Researcher: The target is a DUF1579 domain-containing protein from Micromonospora.
Target sequence: MGDFDFFVGTWNVVNRRLRKRLVGSDEWEEFPGVSVAHGFFAGGGHFDEITFPTKGSAGATIRIFDPARQEWSIYWMSSDVGVLGQPPMVGRFVDGVGHFYADDQHEGRPVRCRFIWSGISATTARWEQAFSVDGEQTWETNWIMTFTRASED
Starting minibinder: QEFPFSEQALRLLEDFAESLLKSLRERERAGEFASEEGRRQYRQRRESLEDFLEELREYRRRR

Backbone model:
């Protein structure tokens, strides 16, 4: 609980995203984002909205801590979809690094999805997403967000 | 309290909060807690969510 307290506020984001996933491509795109995050439940819940101005799209994330399981559930909604994705990503932080997992699909193919939160400080953070199609033996990273806290004023 | 989010995001947050509150009430009714501290933490979380939802609804009504 309290693991996402660092994220409250406004962030400038550099996105790097793989253009084609699960085909061995190394073609990445780069685009900006702006994230605004608020906390609730005294650090047990977080909500943020990220906008991608050059793409004309946005996303929202809800993060809820389960004290009984000592785990976070992370729910994502893309503006193109309009509902929270299910199932949530589930995981926790160990030594300042968060790992979160869910089963998902990519173009109808089953994948295992992983988020990693790392590099966390008062003014920086990193998030990355990867897919595995071989039972987590190998991972293809397909989206990286580098966060820098925006000036408050 | 301010919620500087789009209307779509605010709607999503309110709907989620309502669903979570229902879930927390059901868990409290079931009474499956390992300790009294666990029970108190759940009650405090439910009450905090109730307060949060009221604030969010009031904010949205004023927009």
């Amino acid at each position: 609980m309290g693991d996402f307290d660092f994220f409250v506020g406004t962030w400038n984001v550099v996105n790097r995203r793989l253009r084609k996933r699960l085909v061995g491509s190394d073609e990445w795109e780069e685009f900006p984002g702006v994230s605004v995050a608020h906390g609730f439940f005294a650090g047990g819940g977080h909500f943020d909205e990220i906008t991608f101005p050059t793409k004309g799209s946005a996303g929202a994330t809800i993060r809820i801590f389960d004290p009984a399981r000592q785990e976070w559930s992370i729910y994502w909604m893309s503006s193109d979809v309009g509902v929270l994705g299910q199932p949530p990503m589930v995981g926790r932080f160990v030594d300042g690094v968060g790992h979160f997992y869910a089963d998902d699909q990519h173009e109808g193919r089953p994948v295992r999805c992983r988020f990693i939160w790392s590099g966390i400080s008062a003014t920086t953070a990193r998030w990355e997403q990867a897919f595995s199609v071989d039972g987590e033996q190998t991972w293809e990273t397909n989206w990286i967000m580098t966060f820098t806290r925006a000036s408050e004023d | 309290q301010e919620f500087p989010f789009s209307e779509q995001a605010l709607r999503l947050l309110e709907d989620f909060a309502e669903s979570l509150l229902k879930s927390l009430r059901e868990r409290e009714r079931a009474g499956e807690f390992a300790s009294e501290e666990g029970r108190r933490q759940y009650r405090q979380r439910r009450e905090s969510l109730e307060d949060f939802l009221e604030e969010l609804r009031e904010y949205r009504r004023r927009r």
All structures and outcomes here are computed, not measured, and real binding may differ.

Would swapping the binder's L to M at position 12 hurt its grip on the target?

Modeller: No, predicted binding holds steady. In the first helix, L12 rests on the target's M77 and L84, and the longer methionine also reaches A60 and I62. Elsewhere, binder Q8 gains target S79, while binder R45 loses a hydrogen bond to the target's F65 backbone. The starting design remains the parent, our best so far.

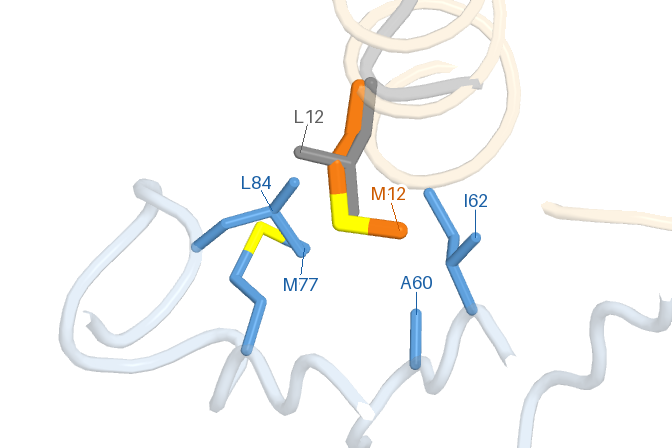
L to M at position 12 near A60, I62, M77 and L84, with the old side chain gray, the new one orange and target residues blue. These views use one predicted model apiece and draw its polar contacts as dashes; only those that persist from model to model count as bonds in the text.

Researcher: Would S to E at position 6, with F to L at 52, help or hurt the interaction?

Modeller: Hurt badly, the prediction says, leaving no reliable placement. In the parent's opening loop, S6 hydrogen bonds to target E49, and in its second helix F52 lies against target F40. Glutamate might repel E49 and leucine might cover F40 less well, but either could be responsible.

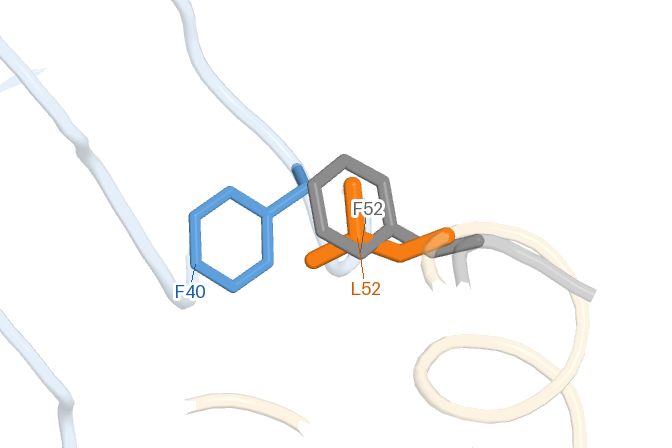
F to L at position 52 near target F40, with the variant laid onto the parent's pose.

Researcher: I'm planning S to R at position 6 and L to Y at 13. What happens to binding?

Modeller: Predicted binding falls sharply, and the pose becomes uncertain. The pair replaces both the serine bonded to target E49 and a first-helix leucine resting on target F47. The larger side chains may not fit.

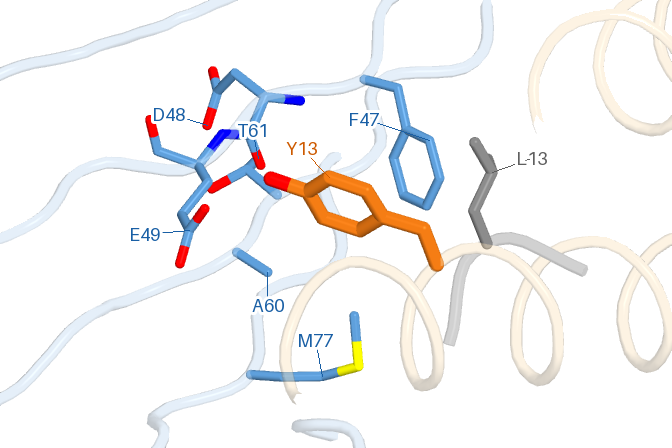
L to Y at position 13 near target F47, D48, E49 and A60.

Researcher: Does S to R at position 6 alone reduce binding?

Modeller: Yes, it reduces predicted binding, though less than the pair did, and again no clear pose emerges. Arginine's charge should complement target E49, so the parent's close fit, with serine bonding through both backbone and side chain, probably matters more than charge.

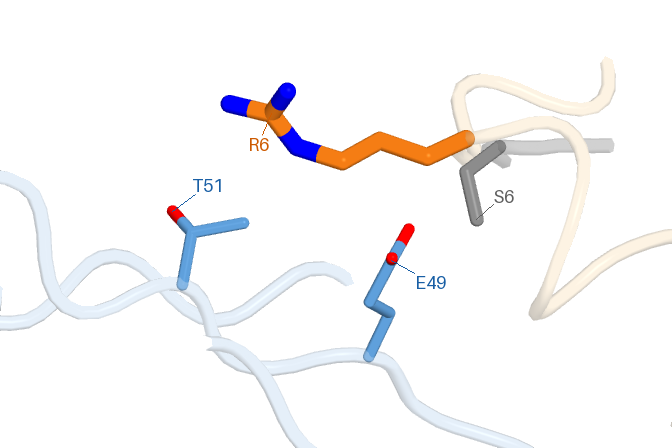
S to R at position 6 near target E49 and T51.

Researcher: Would Q to K at position 8, with F to P at 16, hurt the binder's grip?

Modeller: Yes, predicted binding weakens greatly, with no dependable pose. The parent's Q8 touches target M77, and its F16 sits among target I62, I64, Y75 and L84. Proline removes that aromatic ring and tends to break helices, making it the likelier cause, though the swaps come together.

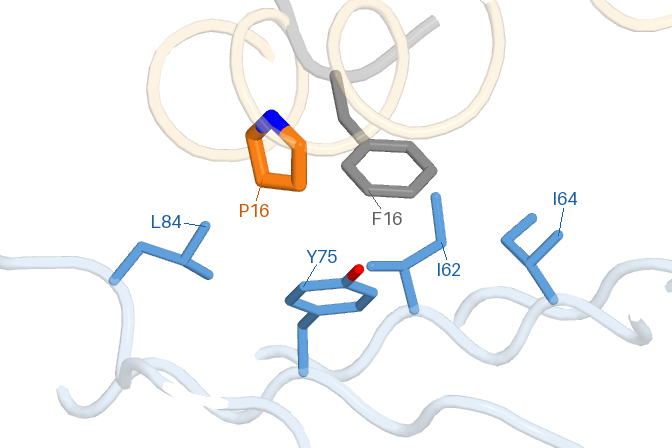
F to P at position 16 near target I62, I64, Y75 and L84.

Researcher: Would R to D at position 45, with L to I at 49, help or hurt?

Modeller: Neither, really, in the model. In the second helix, aspartate loses R45's hydrogen bond to the target's F65 backbone, while isoleucine touches target F41 as leucine did. That bond seems dispensable in this parent, which we keep.

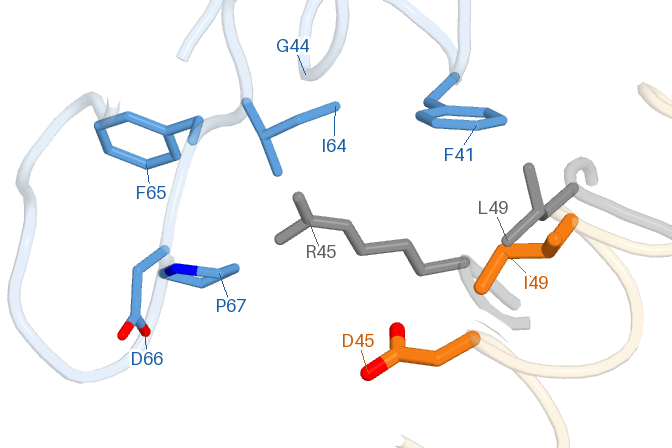
R to D at position 45 and L to I at 49 near target F41, F65 and P67.

Researcher: Next are P to I at position 4 and F to M at 5. What happens to binding?

Modeller: It is predicted to drop steeply, and the binder finds no convincing position. The parent's P4 leans on target H38, and its F5 spreads across the strand residues V36, H38, F47, D48 and E49. Losing a rigid proline and a flat ring together may loosen the loop.

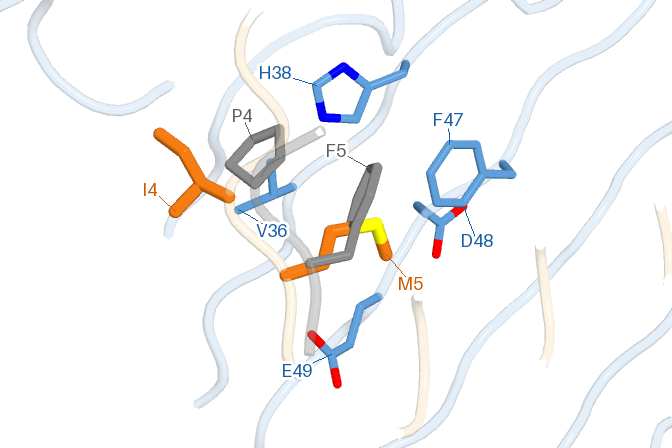
P to I at position 4 and F to M at 5 near target V36, H38, F47 and E49.

Researcher: Does Q to V at position 8, with L to Y at 13, reduce binding?

Modeller: Yes, predicted binding declines and the placement is doubtful. The swaps alter the side chains facing target M77 and F47. Valine is shorter than glutamine and tyrosine bulkier than leucine, but their effects can't be separated.

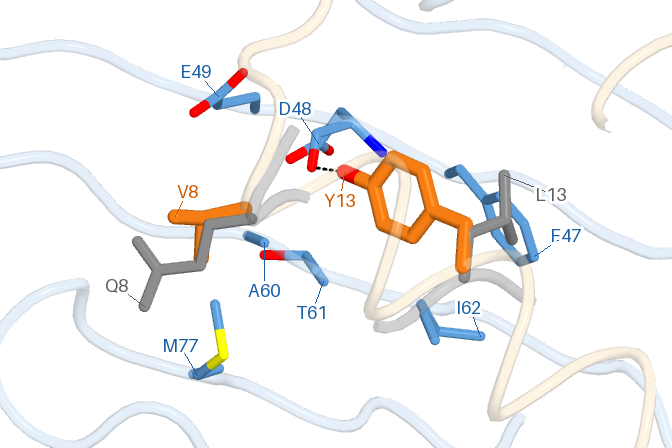
Q to V at position 8 and L to Y at 13 near target F47, A60, I62 and M77.

Researcher: Would F to I at position 5, with F to Y at 16, hurt the grip?

Modeller: Yes, severely in the prediction, with no trustworthy pose. Isoleucine lacks the flat face that binder F5 lays across the strands, and tyrosine brings a hydroxyl to the greasy patch around target I62 and L84. Either could be costly.

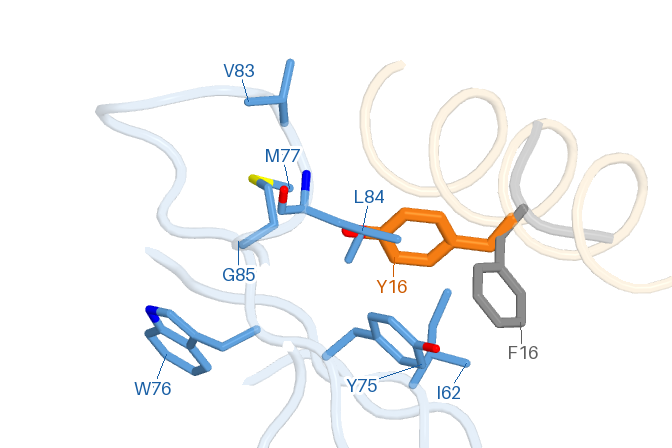
F to Y at position 16 near target I62, Y75, M77 and L84, with the variant laid onto the parent's pose.

Researcher: Would L to V at position 12, with S to D at 48, help or hurt?

Modeller: Help, according to the model. Valine keeps leucine's contacts with target M77 and L84, and in the second helix aspartate settles against target F41, which serine only grazed. Binder Q8 also reaches target S79. The fit may be snugger, though neither swap can take sole credit. This design becomes the parent.

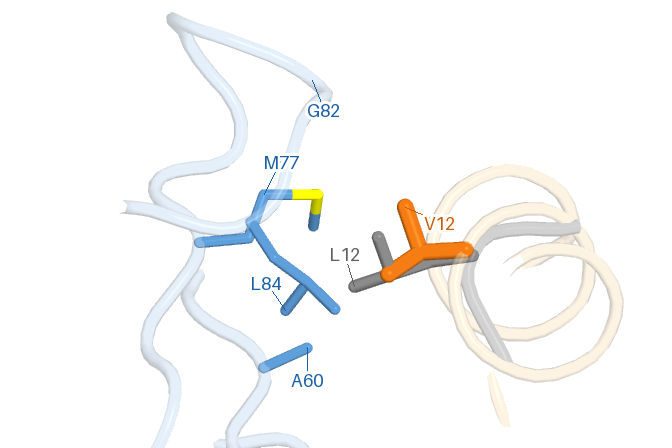
L to V at position 12 near target A60, M77, G82 and L84.

Researcher: I'm planning Q to V at position 41 and L to A at 49. What happens to binding?

Modeller: Predicted binding increases. Binder Q41 had no lasting contact, whereas valine meets target P67, and alanine still touches target F41. Binder Y42 now rests on P67 too, and hydrogen bonds to target D66 and the A68 backbone. The smaller side chains may let the second helix settle toward this loop. Both swaps carry forward in the new parent.

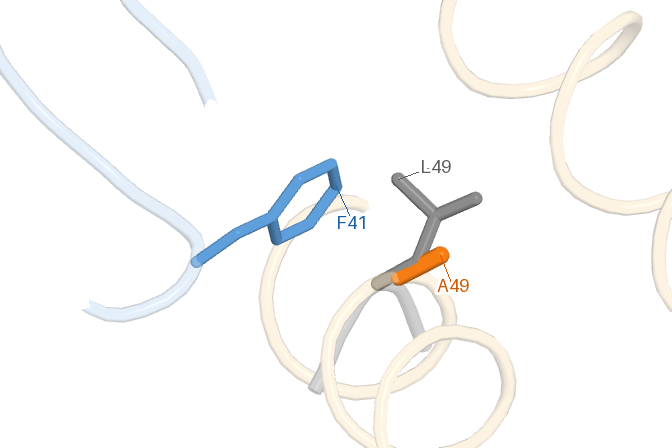
L to A at position 49 near target F41.

Researcher: Does L to Y at position 13, with R to M at 45, reduce binding?

Modeller: Yes, by a large predicted margin. Tyrosine keeps target F47, adds A60 and I62, and bonds to the D48 backbone, but binder F5 and A9 lose F47, suggesting crowding. In this parent R45 lies against target F41 and P67 and bonds to the F65 backbone, while methionine keeps only P67. Binder Y42 also loses its bond to A68. New contacts needn't repay the ones lost.

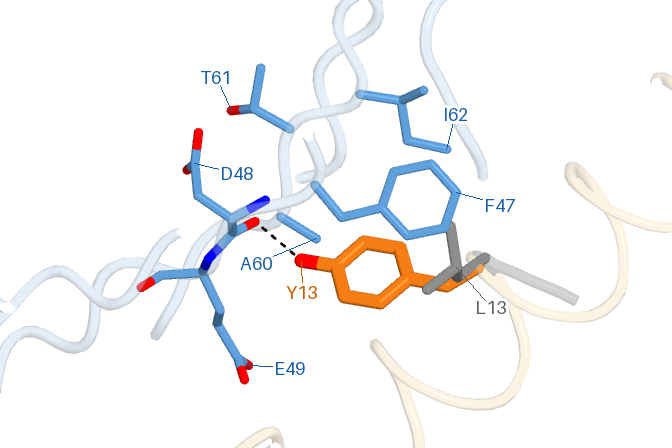
L to Y at position 13 near target F47, D48, A60 and I62.

Researcher: Would F to P at position 16 on its own hurt the grip?

Modeller: Yes, predicted binding is much weaker, and the pose is unresolved. So proline is damaging without the swap at 8. It probably both empties the hydrophobic site at target I62, I64, Y75 and L84 and distorts the first helix.

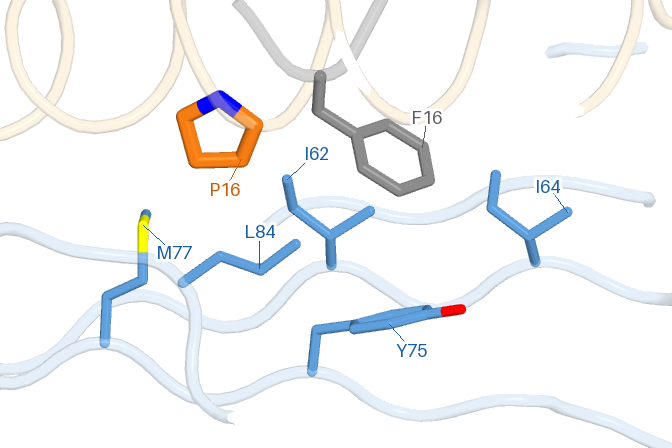
F to P at position 16 near target I62, I64, Y75 and L84.

Researcher: Would A to N at position 9 help or hurt?

Modeller: Hurt considerably, as modelled. The parent's A9 tucks against target F47 and E49. Asparagine keeps F47 and hydrogen bonds to E49, but binder Q8 loses target M77 and S79, and binder Q1 loses a bond to target H38. The extra bulk probably lifts the start of the helix away.

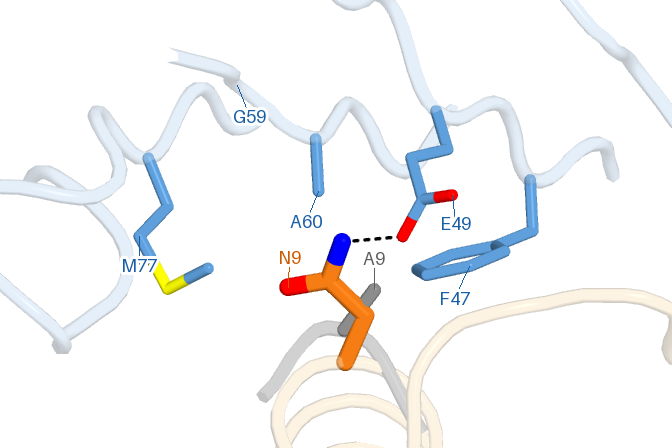
A to N at position 9 near target F47, E49 and A60.

Researcher: Now take R to L at position 45 and A to R at 49. What happens to binding?

Modeller: Expected binding decreases sharply. Leucine holds none of R45's contacts, though the arginine at 49 still touches target F41. Binder V41 and Y42 lose target P67, and Y42 its bond to D66, so the second helix seems to pull away from that loop.

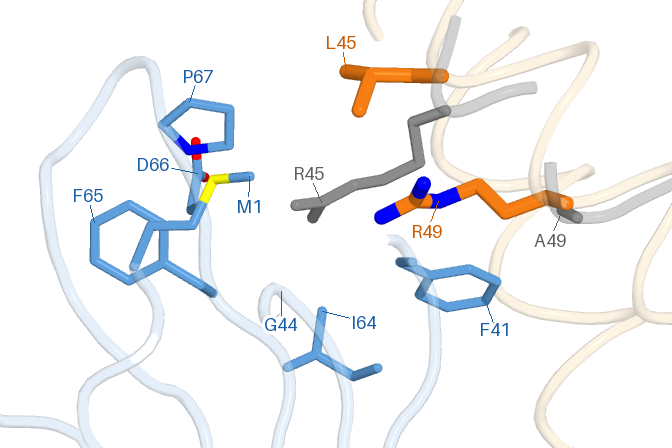
R to L at position 45 and A to R at 49 near target F41, F65, D66 and P67.

Researcher: Does R to L at position 45 alone reduce binding?

Modeller: Yes, it lowers predicted binding, though less severely, suggesting that arginine at 49 adds its own harm. Leucine keeps target F41 but loses P67 and cannot bond to the F65 backbone. Replacing R45 was tolerated in the starting design, so it may matter more now that the helix sits against this loop.

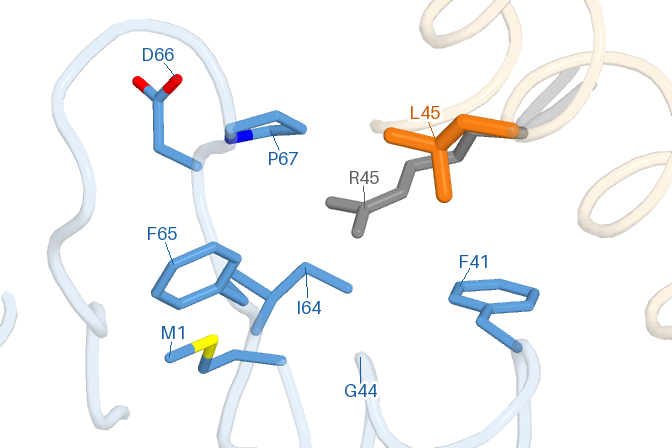
R to L at position 45 near target F41, F65 and P67.

Researcher: Would G to L at position 38 hurt the binder's grip?

Modeller: No, it is predicted to improve it. Glycine made no stable contact, whereas leucine covers target P67 and A68, although binder Q1 loses its bond to target H38. The gain likely comes from added nonpolar contact, and leucine also favors a helix more than glycine does. This is the new parent.

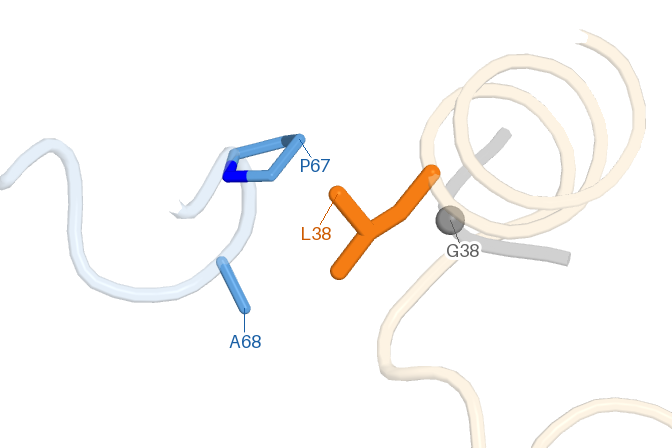
G to L at position 38 near target P67 and A68.

Researcher: Would Q to L at position 8, with E to I at 47, help or hurt?

Modeller: Neither, by the prediction. Leucine keeps target M77 and S79 and adds G82, but gives up glutamine's hydrogen bond to the S79 backbone, perhaps an even trade. Binder position 47 stays clear of the target with either residue. The parent is unchanged.

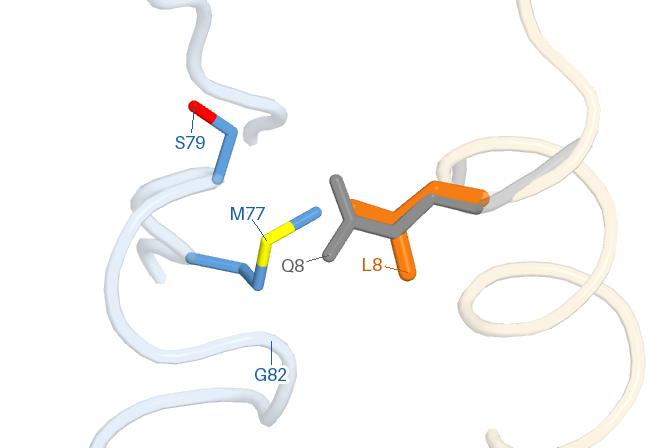
Q to L at position 8 near target M77, S79 and G82.

Researcher: Which design is best overall?

Modeller: The current parent, with L to V at position 12, G to L at 38, Q to V at 41, S to D at 48 and L to A at 49. It has a confidently modelled interface and is predicted to bind far better than the start.
Final sequence: QEFPFSEQALRVLEDFAESLLKSLRERERAGEFASEELRRVYRQRREDAEDFLEELREYRRRR

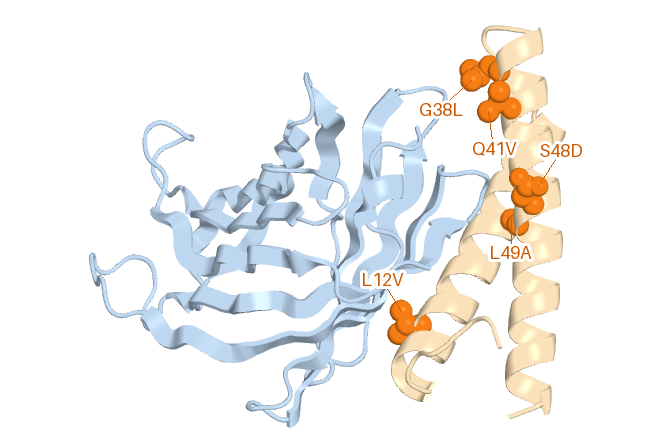
The final complex, with the target pale blue, the binder pale orange and the side chains that differ from the start as orange spheres.

Researcher: What does this target want from a binder?

Modeller: On the target's strands, the predictions favor a close, mostly hydrophobic fit: binder F5 over V36, H38 and F47, and binder F16 among I62, I64, Y75 and L84. They favor a small serine at 6 bonding to target E49, alanine at 9, and aliphatic side chains at 12 and 13. The evidence for 5, 12 and the leucine at 13 leans largely on paired swaps.

In the second helix, they favor nonpolar residues at 38 and 41 against target P67, with binder Y42 and R45 hydrogen bonding around that loop. Binder D48, A49 and F52 lie against target F41.

They argue against proline at 16, larger residues at 6 and 9, and removing R45 once the loop is engaged. Tyrosine at 13 and arginine at 49 also look unfavorable, though neither appears alone. Avoid adding a contact at the cost of dislodging its neighbors.